Substitutions in an antibody Fv against a Candidatus Binatus endonuclease domain-containing protein

The target was an endonuclease domain-containing protein from Candidatus Binatus sp., or possibly one domain of it, with the sequence: MPSSESSHETARKLRRQQTAAEQILWRHLRGRRICNAKFRRQFPIGPYFTDFCSIERRVIVELDGSQHADHSGDDEVRTSYLISRGYLVLRFWNDQVLKSADAVLAGIEKVLSLDSSES

The site spanned strands, helices and connecting loops, mixing aliphatic side chains with charged and polar ones. The binder was an antibody Fv, which started as: VH: QVQLVESGPALVKPTQTLTLTCSFSGFSLSTPGLYTSWIRQPPGKALEWLALITYDDQKLYSSSLKTRLTISKDTSKSQVVLTMTNMDPVDTATYYCARVSFKPSYKGYPFDLWGRGTLVTVSS VL: QPVLTQPPSASGTPGQRVTISCSGSSSIFGDSIVSWYQQVPGTAPKLLIYGNSKRPSGVPDRFSGSKSATSASLAISGLQSEDEADYYCAARHYPENTPGVFGGGTKLTVL

Folding the sequences together gives this model.
């Protein structure tokens, strides 16, 4: 089936981009490199796995393909759960990480610093 | 200055739909970590949380009122809208919008800024 | 029944210390974060305490908060006549996936 072959090629491309984006982001998040925040990969919060999670800072970072972020009812339920548990969920497209990792990291740093200027 | 102002009808008949608007100044509705919530207070009674919308358009609703509530936002107009269907006299209350502010160092989402509120009376 | 329970009233005289409690099940308070709000009659609520014990800018240090496994407390030292107000605790409620549920409120009278 020509359409099924095209769908498989698209899925493989998206998986490669997500893996590459995850690896780039983890290299910069691990070891408390950003705002001394400890992040964990593939961390469970209740029934859901999160891409990157800082438990003590209540920040979750999610990496999404371009066609999935805005339209899933399951994503809405999952996000409602995570917010109700006190987490801020930051979402970035995989290609944002691949093209502009420094901008993504600056965005994460900005959120982690939201209340540091309240001195 | 940072400010929230509620607007909408003061009087609604039973079964009608209530539409309330919260207008913002001094911050952007797309700012990560700043959310908008609606809370109501019947005369002489306690505060009751209704709904919340996040900076990236995720929505939470009170489970007891979920089927009657819709929250949405228009970032370009700096407005958040609450719609509540099938109004009943028990829904008579002052309706508040409030900003929710993420506090990463203190593990919290306080309602850190409130509008003045708008009284909605539901009467035949 | 209410998820968060507060005494309906409290009282004190100027200069005294008054505490207002907020009770909930351990399933709510186990890893919940409590905030407190002051509502002067006829006005909107104002944030007093967040993160269990942190005061926002502009709130006097005579207001303090604390939390245990099943309860939270708001303490007001050096009570003043302008402290006469309703006080609400708030926390999240896991079974309903709500980011904020309010206690029933406590009416504080300054005698």
């Amino acid at each position: 089936m020509p359409s099924s072959e095209s769908s498989h090629e698209t899925a493989r491309k998206l998986r490669r981009q997500q893996t590459a984006a995850e690896q780039i982001l983890w290299r910069h998040l691990r070891g408390r490199r950003i705002c001394n925040a400890k992040f964990r990969r593939q961390f469970p919060i209740g029934p859901y796995f999160t891409d990157f999670c800082s438990i003590e800072r209540r920040v979750i970072v999610e990496l999404d393909g371009s066609q999935h972020a805005d339209h899933s009812g399951d994503d809405e339920v999952r996000t409602s759960y995570l917010i109700s548990r006190g987490y801020l969920v930051l979402r970035f497209w995989n290609d944002q990480v691949l093209k502009s990792a420094d901008a993504v990291l600056a965005g994460i740093e900005k959120v982690l610093s939201l209340d540091s200027s309240e001195s | 200055q940072v400010q929230l102002v509620e607007s909408g009808p003061a009087l609604v008949k039973p079964t009608q739909t209530l539409t309330l608007t919260c207008s913002f100044s001094g911050f952007s509705l797309s700012t990560p970590g700043l959310y908008t919530s609606w809370i109501r207070q019947p005369p002489g009674k306690a505060l009751e949380w209704l709904a919340l919308i996040t900076y990236d358009d995720q929505k939470l609703y009170s489970s007891s009122l979920k089927t009657r509530l819709t929250i949405s936002k228009d970032t370009s107009k700096s407005q958040v809208v609450l719609t509540m269907t099938n109004m009943d006299p028990v829904d008579t209350a002052t309706y508040y919008c409030a900003r929710v502010s993420f506090k990463p160092s203190y593990k919290g989402y306080p309602f850190d800024l409130w509008g003045r509120g708008t009284l909605v009376t539901v009467s035949s | 029944q209410p998820v968060l329970t507060q005494p309906p009233s409290a009282s004190g005289t100027p200069g005294q210390r008054v505490t207002i409690s907020c009770s909930g099940s351990s399933s709510i308070f186990g890893d919940s974060i409590v905030s407190w709000y002051q509502q002067v009659p006829g006005t909107a609520p104002k944030l007093l305490i967040y993160g269990n014990s942190k005061r926002p800018s502009g709130v006097p240090d005579r207001f303090s908060g604390s939390k245990s496994a099943t309860s939270a407390s708001l303490a007001i030292s050096g009570l003043q006549s302008e402290d006469e107000a309703d006080y609400y605790c708030a926390a999240r409620h896991y079974p309903e996936n709500t980011p904020g549920v309010f206690g029933g409120g406590t009416k504080l009278t300054v005698l």

Structures and outcomes alike were computed rather than measured, so every binding effect should be read as a prediction. Numbering is sequential along each chain. Binder residues are marked VH or VL, and all others belong to the target. Each round compared one substitution with the parent sequence, meaning the best design up to that point.

In round 1, with VH P104A applied, predicted binding was greatly reduced. This CDR-H3 proline had rested against target L112, L114 and D115, whereas the alanine variant could not be placed reliably on the target. Proline offers a nonpolar ring and restricts the backbone, so both contact surface and loop shape may have suffered. The proline was kept.

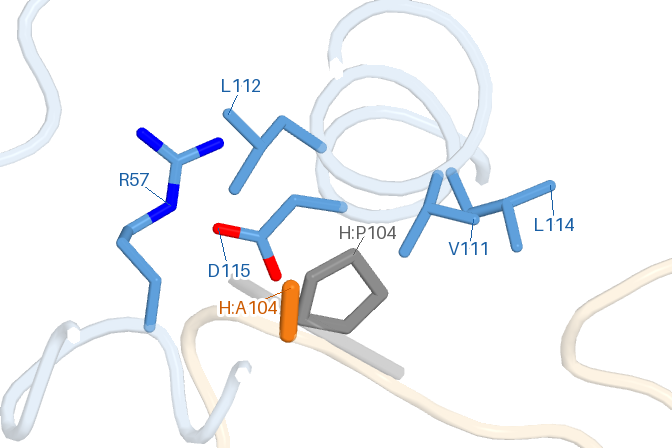
VH P104A is shown near target L112, L114 and D115, with the old side chain in gray, the new one in orange and target residues in blue. Each close-up shows one of several predicted models, with close polar atoms joined by dashes; the description keeps to bonds found in a majority of the models.

In round 2, VH F102Q was expected to weaken binding severely. The CDR-H3 phenylalanine had contacted target R58, V59, L88, V111 and L114, a largely hydrophobic patch. With glutamine, no dependable binding mode emerged. Loss of the aromatic ring from that patch was a likely cause, and the substitution was dropped.

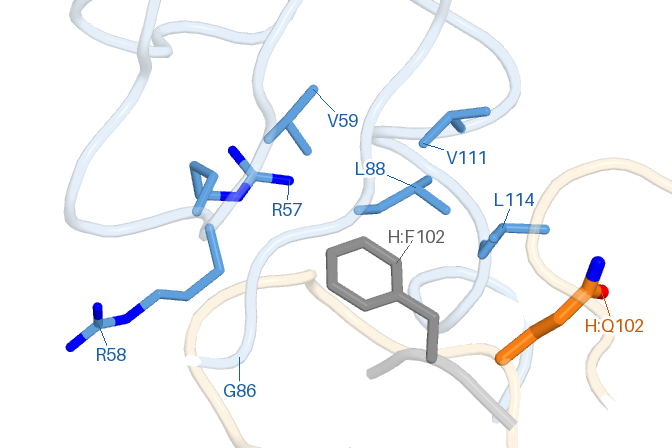
VH F102Q is overlaid on the earlier design's pose, beside target R58, V59, L88, V111 and L114.

In round 3, VL R92W was predicted to outperform the parent sequence as a binder. The CDR-L3 arginine had only grazed target S84, R85 and G86, and the tryptophan made similarly faint contact with I83 and S84. Elsewhere, VH K107 no longer lay close to the like-charged target R58. Such light contacts explained little, but less positive charge near the target's arginines may have helped. VL R92W was carried forward.

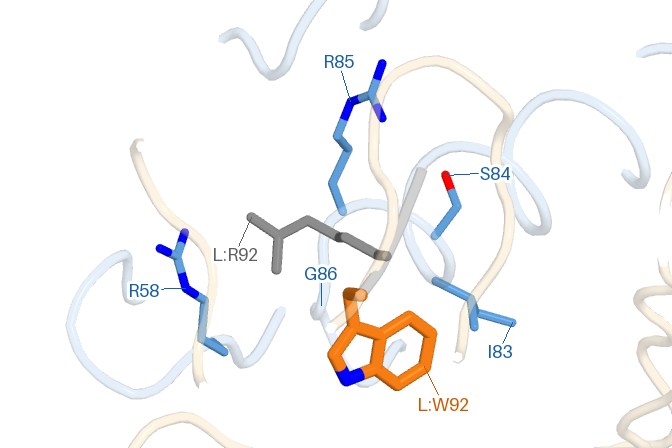
VL R92W is shown with target I83, S84, R85 and G86.

In round 4, VH F102I, compared with the new parent sequence, was predicted to reduce affinity sharply. The phenylalanine's contacts around target V59 and L88 gave way to a complex with no trustworthy arrangement. Isoleucine is nonpolar but shorter and branched near the backbone, which suggested that hydrophobicity alone was insufficient here. It was not adopted.

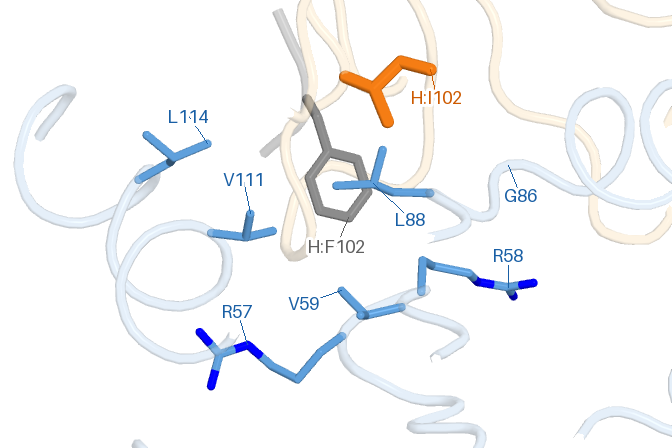
VH F102I is shown with target R58, V59, L88, V111 and L114.

In round 5, with VL N97D applied, binding was presumably maintained. In the parent sequence this CDR-L3 asparagine lay against target S84, while the aspartate held no consistent contact. The lost contact appeared to matter little, and the added negative charge found no lasting partner. The asparagine stayed.

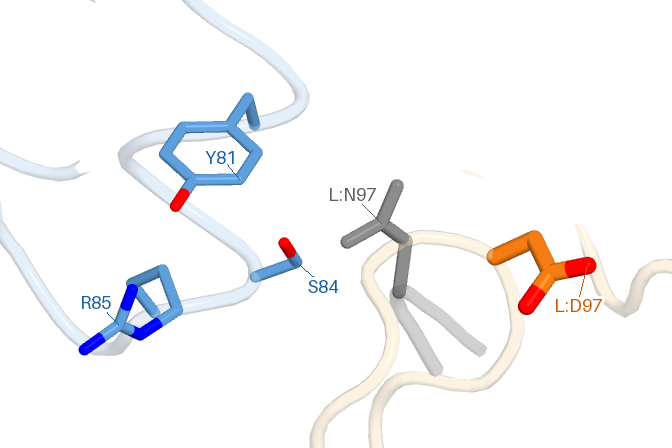
VL N97D is shown with target Y81, S84 and R85.

In round 6, VH Y35F was expected to leave binding about as it was. The CDR-H1 tyrosine had brushed target I83, Y87 and L88, and the phenylalanine settled more firmly against L88. However, VH K107 again approached target R58. The closer nonpolar contact and the repulsion may have offset each other, or both may have been minor. The parent sequence was retained.

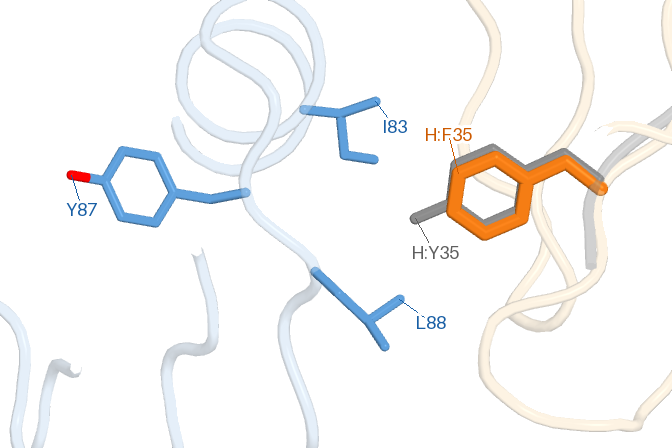
VH Y35F is shown with target I83, Y87 and L88.

In round 7, VH Y55F roughly matched the parent sequence in predicted binding. The CDR-H2 tyrosine had leaned on target L88 and hydrogen-bonded to the backbone of V89. Phenylalanine kept the L88 contact without the bond. The hydroxyl therefore seemed dispensable, perhaps because its bond only repaid the cost of leaving water. With no gain, the substitution was set aside.

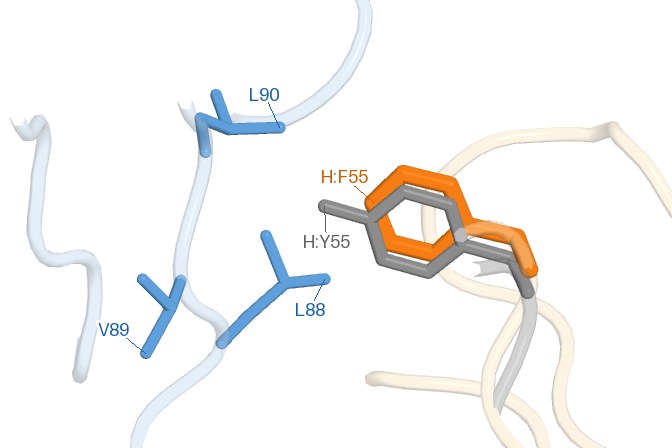
VH Y55F is shown with target L88, V89 and L90.

In round 8, VH F102M was predicted to lower affinity far below that of the parent sequence. Where phenylalanine had reached from target V59 and L88 to V111 and L114, methionine yielded no convincing bound structure. Even a long, adaptable nonpolar chain apparently could not stand in for a flat, rigid ring. The phenylalanine was kept.

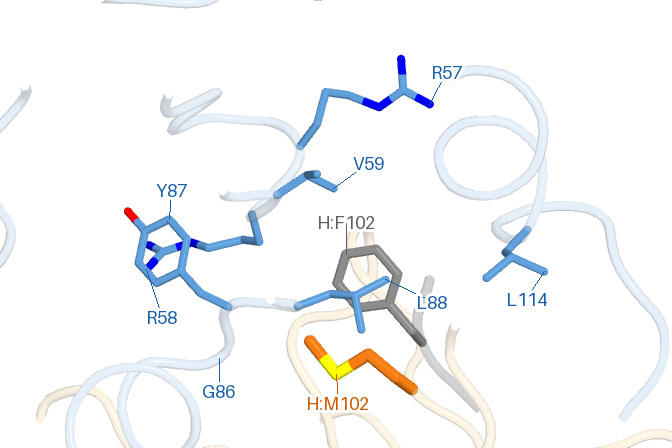
VH F102M is shown with target R58, V59, L88 and L114.

In round 9, with VH Y109I applied, modelled binding was maintained. This CDR-H3 tyrosine had contacted target G86 and hydrogen-bonded to the backbone of G86, Y87 and L88. Isoleucine preserved only the G86 contact, so the hydrogen bonds seemed to add little net benefit. The parent sequence was unchanged.

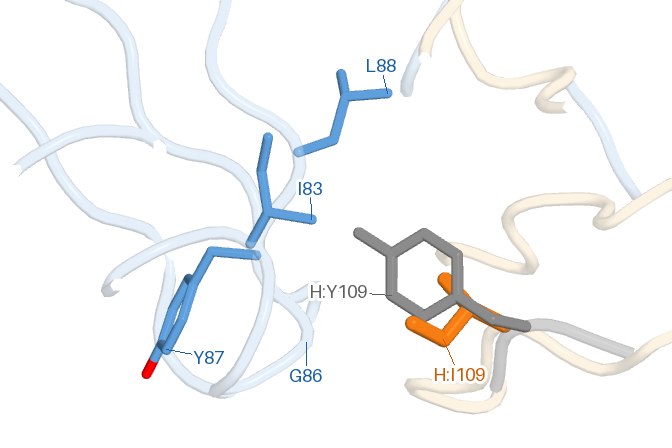
VH Y109I is shown with target I83, G86, Y87 and L88.

In round 10, VH Y55M was expected to weaken binding. Methionine only skimmed target L88 and L90, giving up both the firm L88 contact and the hydrogen bond to V89. Because phenylalanine had lost the same bond without evident cost, the fit of an aromatic ring against L88 was probably what mattered. The tyrosine remained.

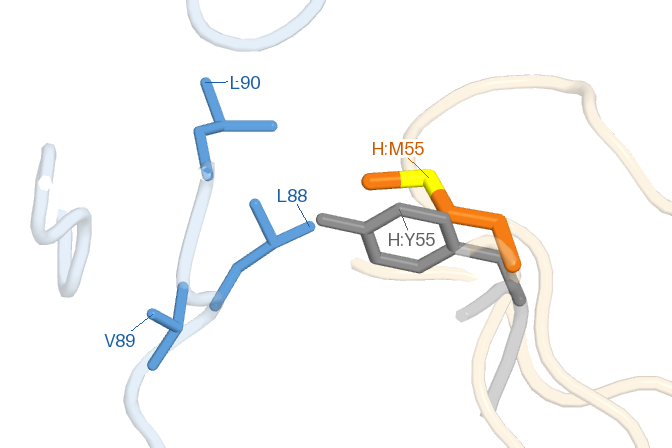
VH Y55M is shown with target L88, V89 and L90.

In round 11, VH K103L left the parent sequence as the better predicted binder. The CDR-H3 lysine had formed a salt bridge with target E118, whereas leucine lay against D115. VH P104 gained contact with R57, but VH F102 lost L114 and VL Y50 lost its hydrogen bond to E118. A bulky nonpolar group beside an aspartate may have been unfavorable, although its effect could not be separated from the neighboring changes. Leucine was not adopted.

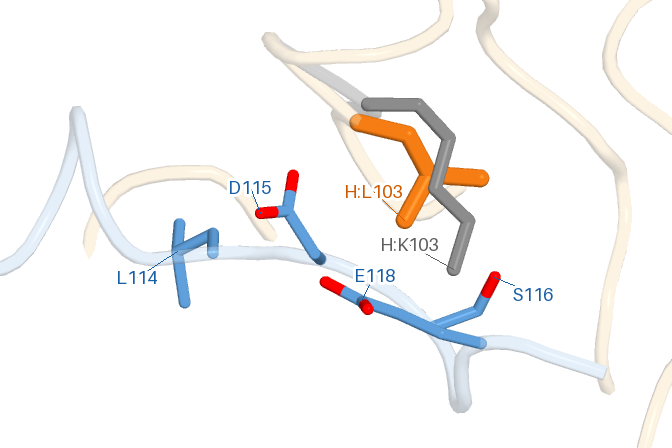
VH K103L is shown with target L114, D115, S116 and E118.

In round 12, VL Y94Q was predicted to preserve the affinity of the parent sequence. This CDR-L3 tyrosine had touched target R85 in the starting design but by now had no persistent partner. Glutamine made marginal contact with S84, and VH Y55 lost its contact with L88. That loss carried no apparent penalty, a caution against explaining round 10 by that contact alone. The tyrosine was kept.

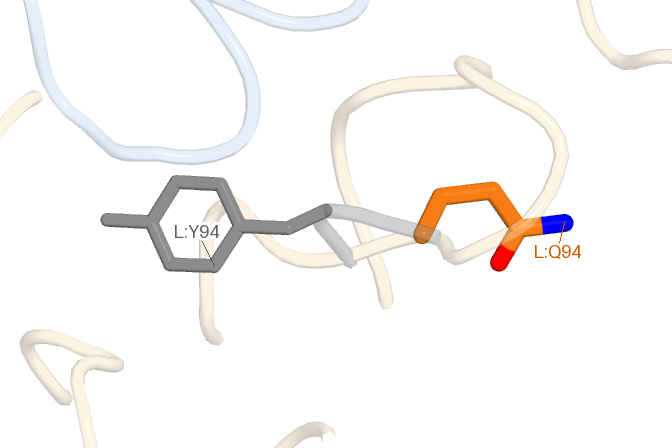
VL Y94Q is shown with the old binder overlaid on the new pose and no target residue near enough to draw.

In round 13, with VL Y94S applied, binding was presumably unchanged. Unlike the tyrosine, serine sat against target S84 and R85 and hydrogen-bonded to R85. These added contacts brought no predicted benefit, possibly because water competes well for such polar groups. The substitution was not carried forward.

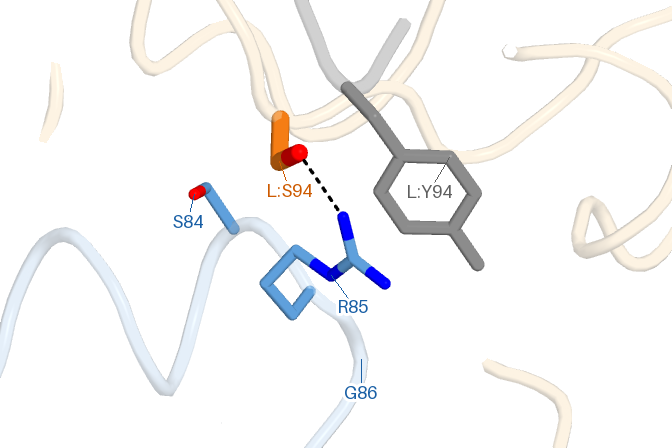
VL Y94S is shown with target S84, R85 and G86.

In round 14, VH F102N was expected to weaken binding greatly. The ring's contacts with target R58, V59, L88, V111 and L114 were replaced by no well-defined interface. Asparagine is small and polar and, like the other replacements here, lacked the broad aromatic face that this patch appeared to need. It was discarded.

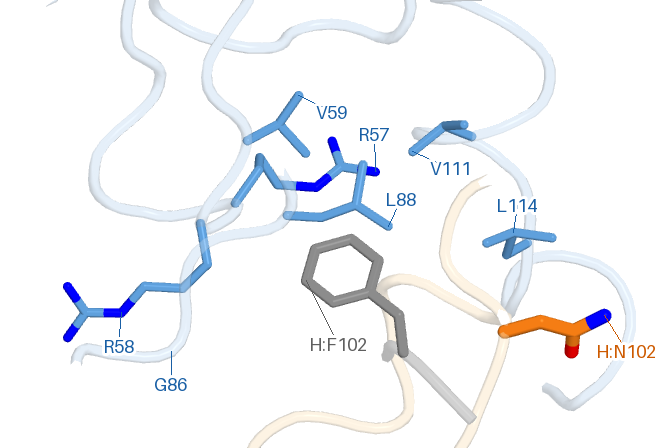
VH F102N is overlaid on the earlier design's pose, beside target R58, V59, L88, V111 and L114.

In round 15, VH K103T was predicted to outperform the parent sequence. Threonine gave up the salt bridge to target E118 and made no stable contact of its own, but the Fv shifted on the target. VH P32 gained contact with L90, VH Y35 with I83 and VH L60 with E76. Meanwhile, VH Q58 lost I83, VH F102 lost L114 and VH P104 lost L112.

The benefit thus seemed indirect, with a small, branched residue in CDR-H3 perhaps allowing CDR-H1 and CDR-H2 to seat better. Both threonine and leucine had lost the salt bridge and the contact between VH F102 and target L114, so those losses alone could not explain the leucine result. VH K103T was carried forward.

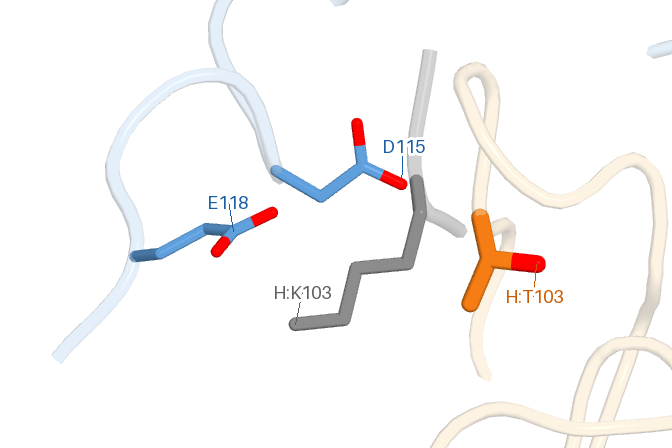
VH K103T is shown with target D115 and E118.

In round 16, VL S32E, compared with the updated parent sequence, was predicted to reduce affinity greatly. The CDR-L1 serine had lightly touched target R85, yet glutamate formed no lasting contact despite its complementary charge. The Fv moved, breaking the salt bridge from VH D56 to R91 and separating VH Y35 from I83 and VH L60 from E76. VH Q58 regained I83, VH F102 regained L114 and VH P104 made a backbone hydrogen bond to R57, but these apparently did not compensate. The serine was retained.

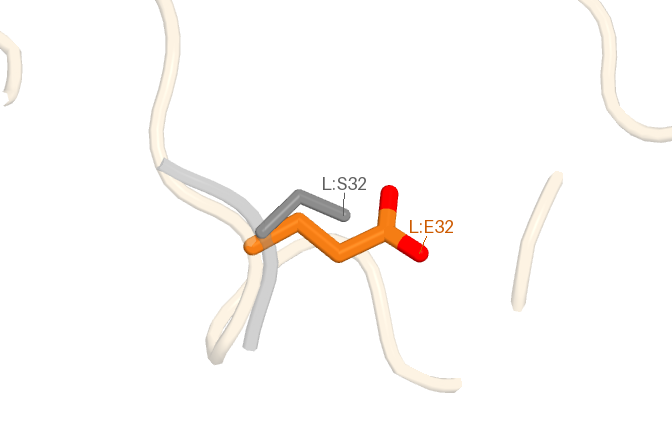
VL S32E is shown with the old binder overlaid on the new pose and no target residue within drawing range.

In round 17, with VL W92P applied, predicted binding was reduced. The tryptophan by now rested against target I83 and S84, while proline reached only S84. The binder shifted, so that VH L60 lost E76 and T79 and VH Y61 lost its backbone hydrogen bond to E76. New contacts joined VH P104 to L112, VH K107 to E56 and VL Y94 to S84. The smaller ring or its constraint on the backbone may have disturbed the orientation that engaged CDR-H2. The tryptophan was kept.

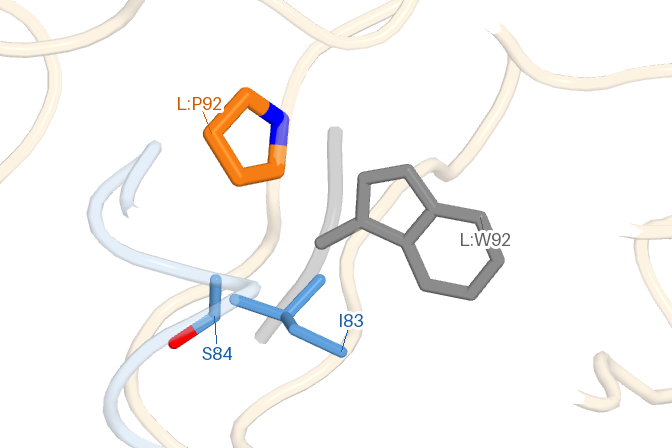
VL W92P is shown with target I83 and S84.

The best design overall was VL R92W + VH K103T, which was predicted to bind far better than the starting design and had a confidently modelled interface. Its sequence was: VH: QVQLVESGPALVKPTQTLTLTCSFSGFSLSTPGLYTSWIRQPPGKALEWLALITYDDQKLYSSSLKTRLTISKDTSKSQVVLTMTNMDPVDTATYYCARVSFTPSYKGYPFDLWGRGTLVTVSS VL: QPVLTQPPSASGTPGQRVTISCSGSSSIFGDSIVSWYQQVPGTAPKLLIYGNSKRPSGVPDRFSGSKSATSASLAISGLQSEDEADYYCAAWHYPENTPGVFGGGTKLTVL

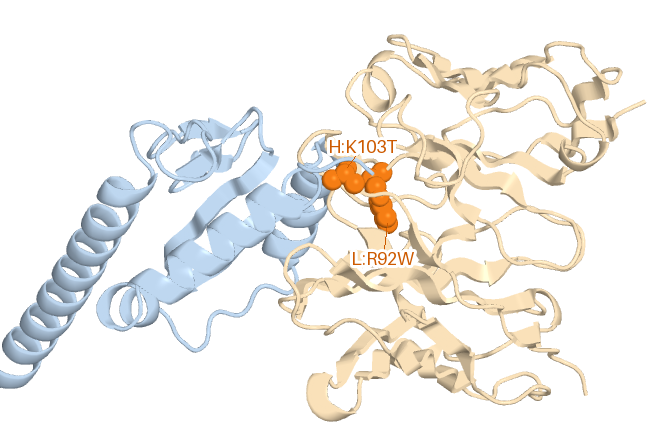
The whole final complex is shown with the target in pale blue, the binder in pale orange and the side chains of VL R92W + VH K103T as orange spheres.

Taken together, the predictions favored a binder anchored by CDR-H3, with phenylalanine at VH 102 against target R58, V59 and L88, and proline at VH 104 against L114 and D115. They also favored an aromatic ring at VH 55 beside L88, tryptophan at VL 92 against I83 and S84, and threonine over lysine or leucine at VH 103. In the final model, salt bridges joined VH D56 to R91, VH K66 to E76 and VL D31 to R85, and VH S105 hydrogen-bonded to D115, although none of these positions was varied. VH 35, VH 109, VL 94 and VL 97 tolerated the substitutions tried without benefit. The predictions argued most strongly against replacing VH F102 or VH P104 and against glutamate at VL 32, and also against methionine at VH 55, leucine at VH 103 and proline at VL 92. In general, they rewarded well-fitted rings and the overall seating of the Fv more than individual hydrogen bonds.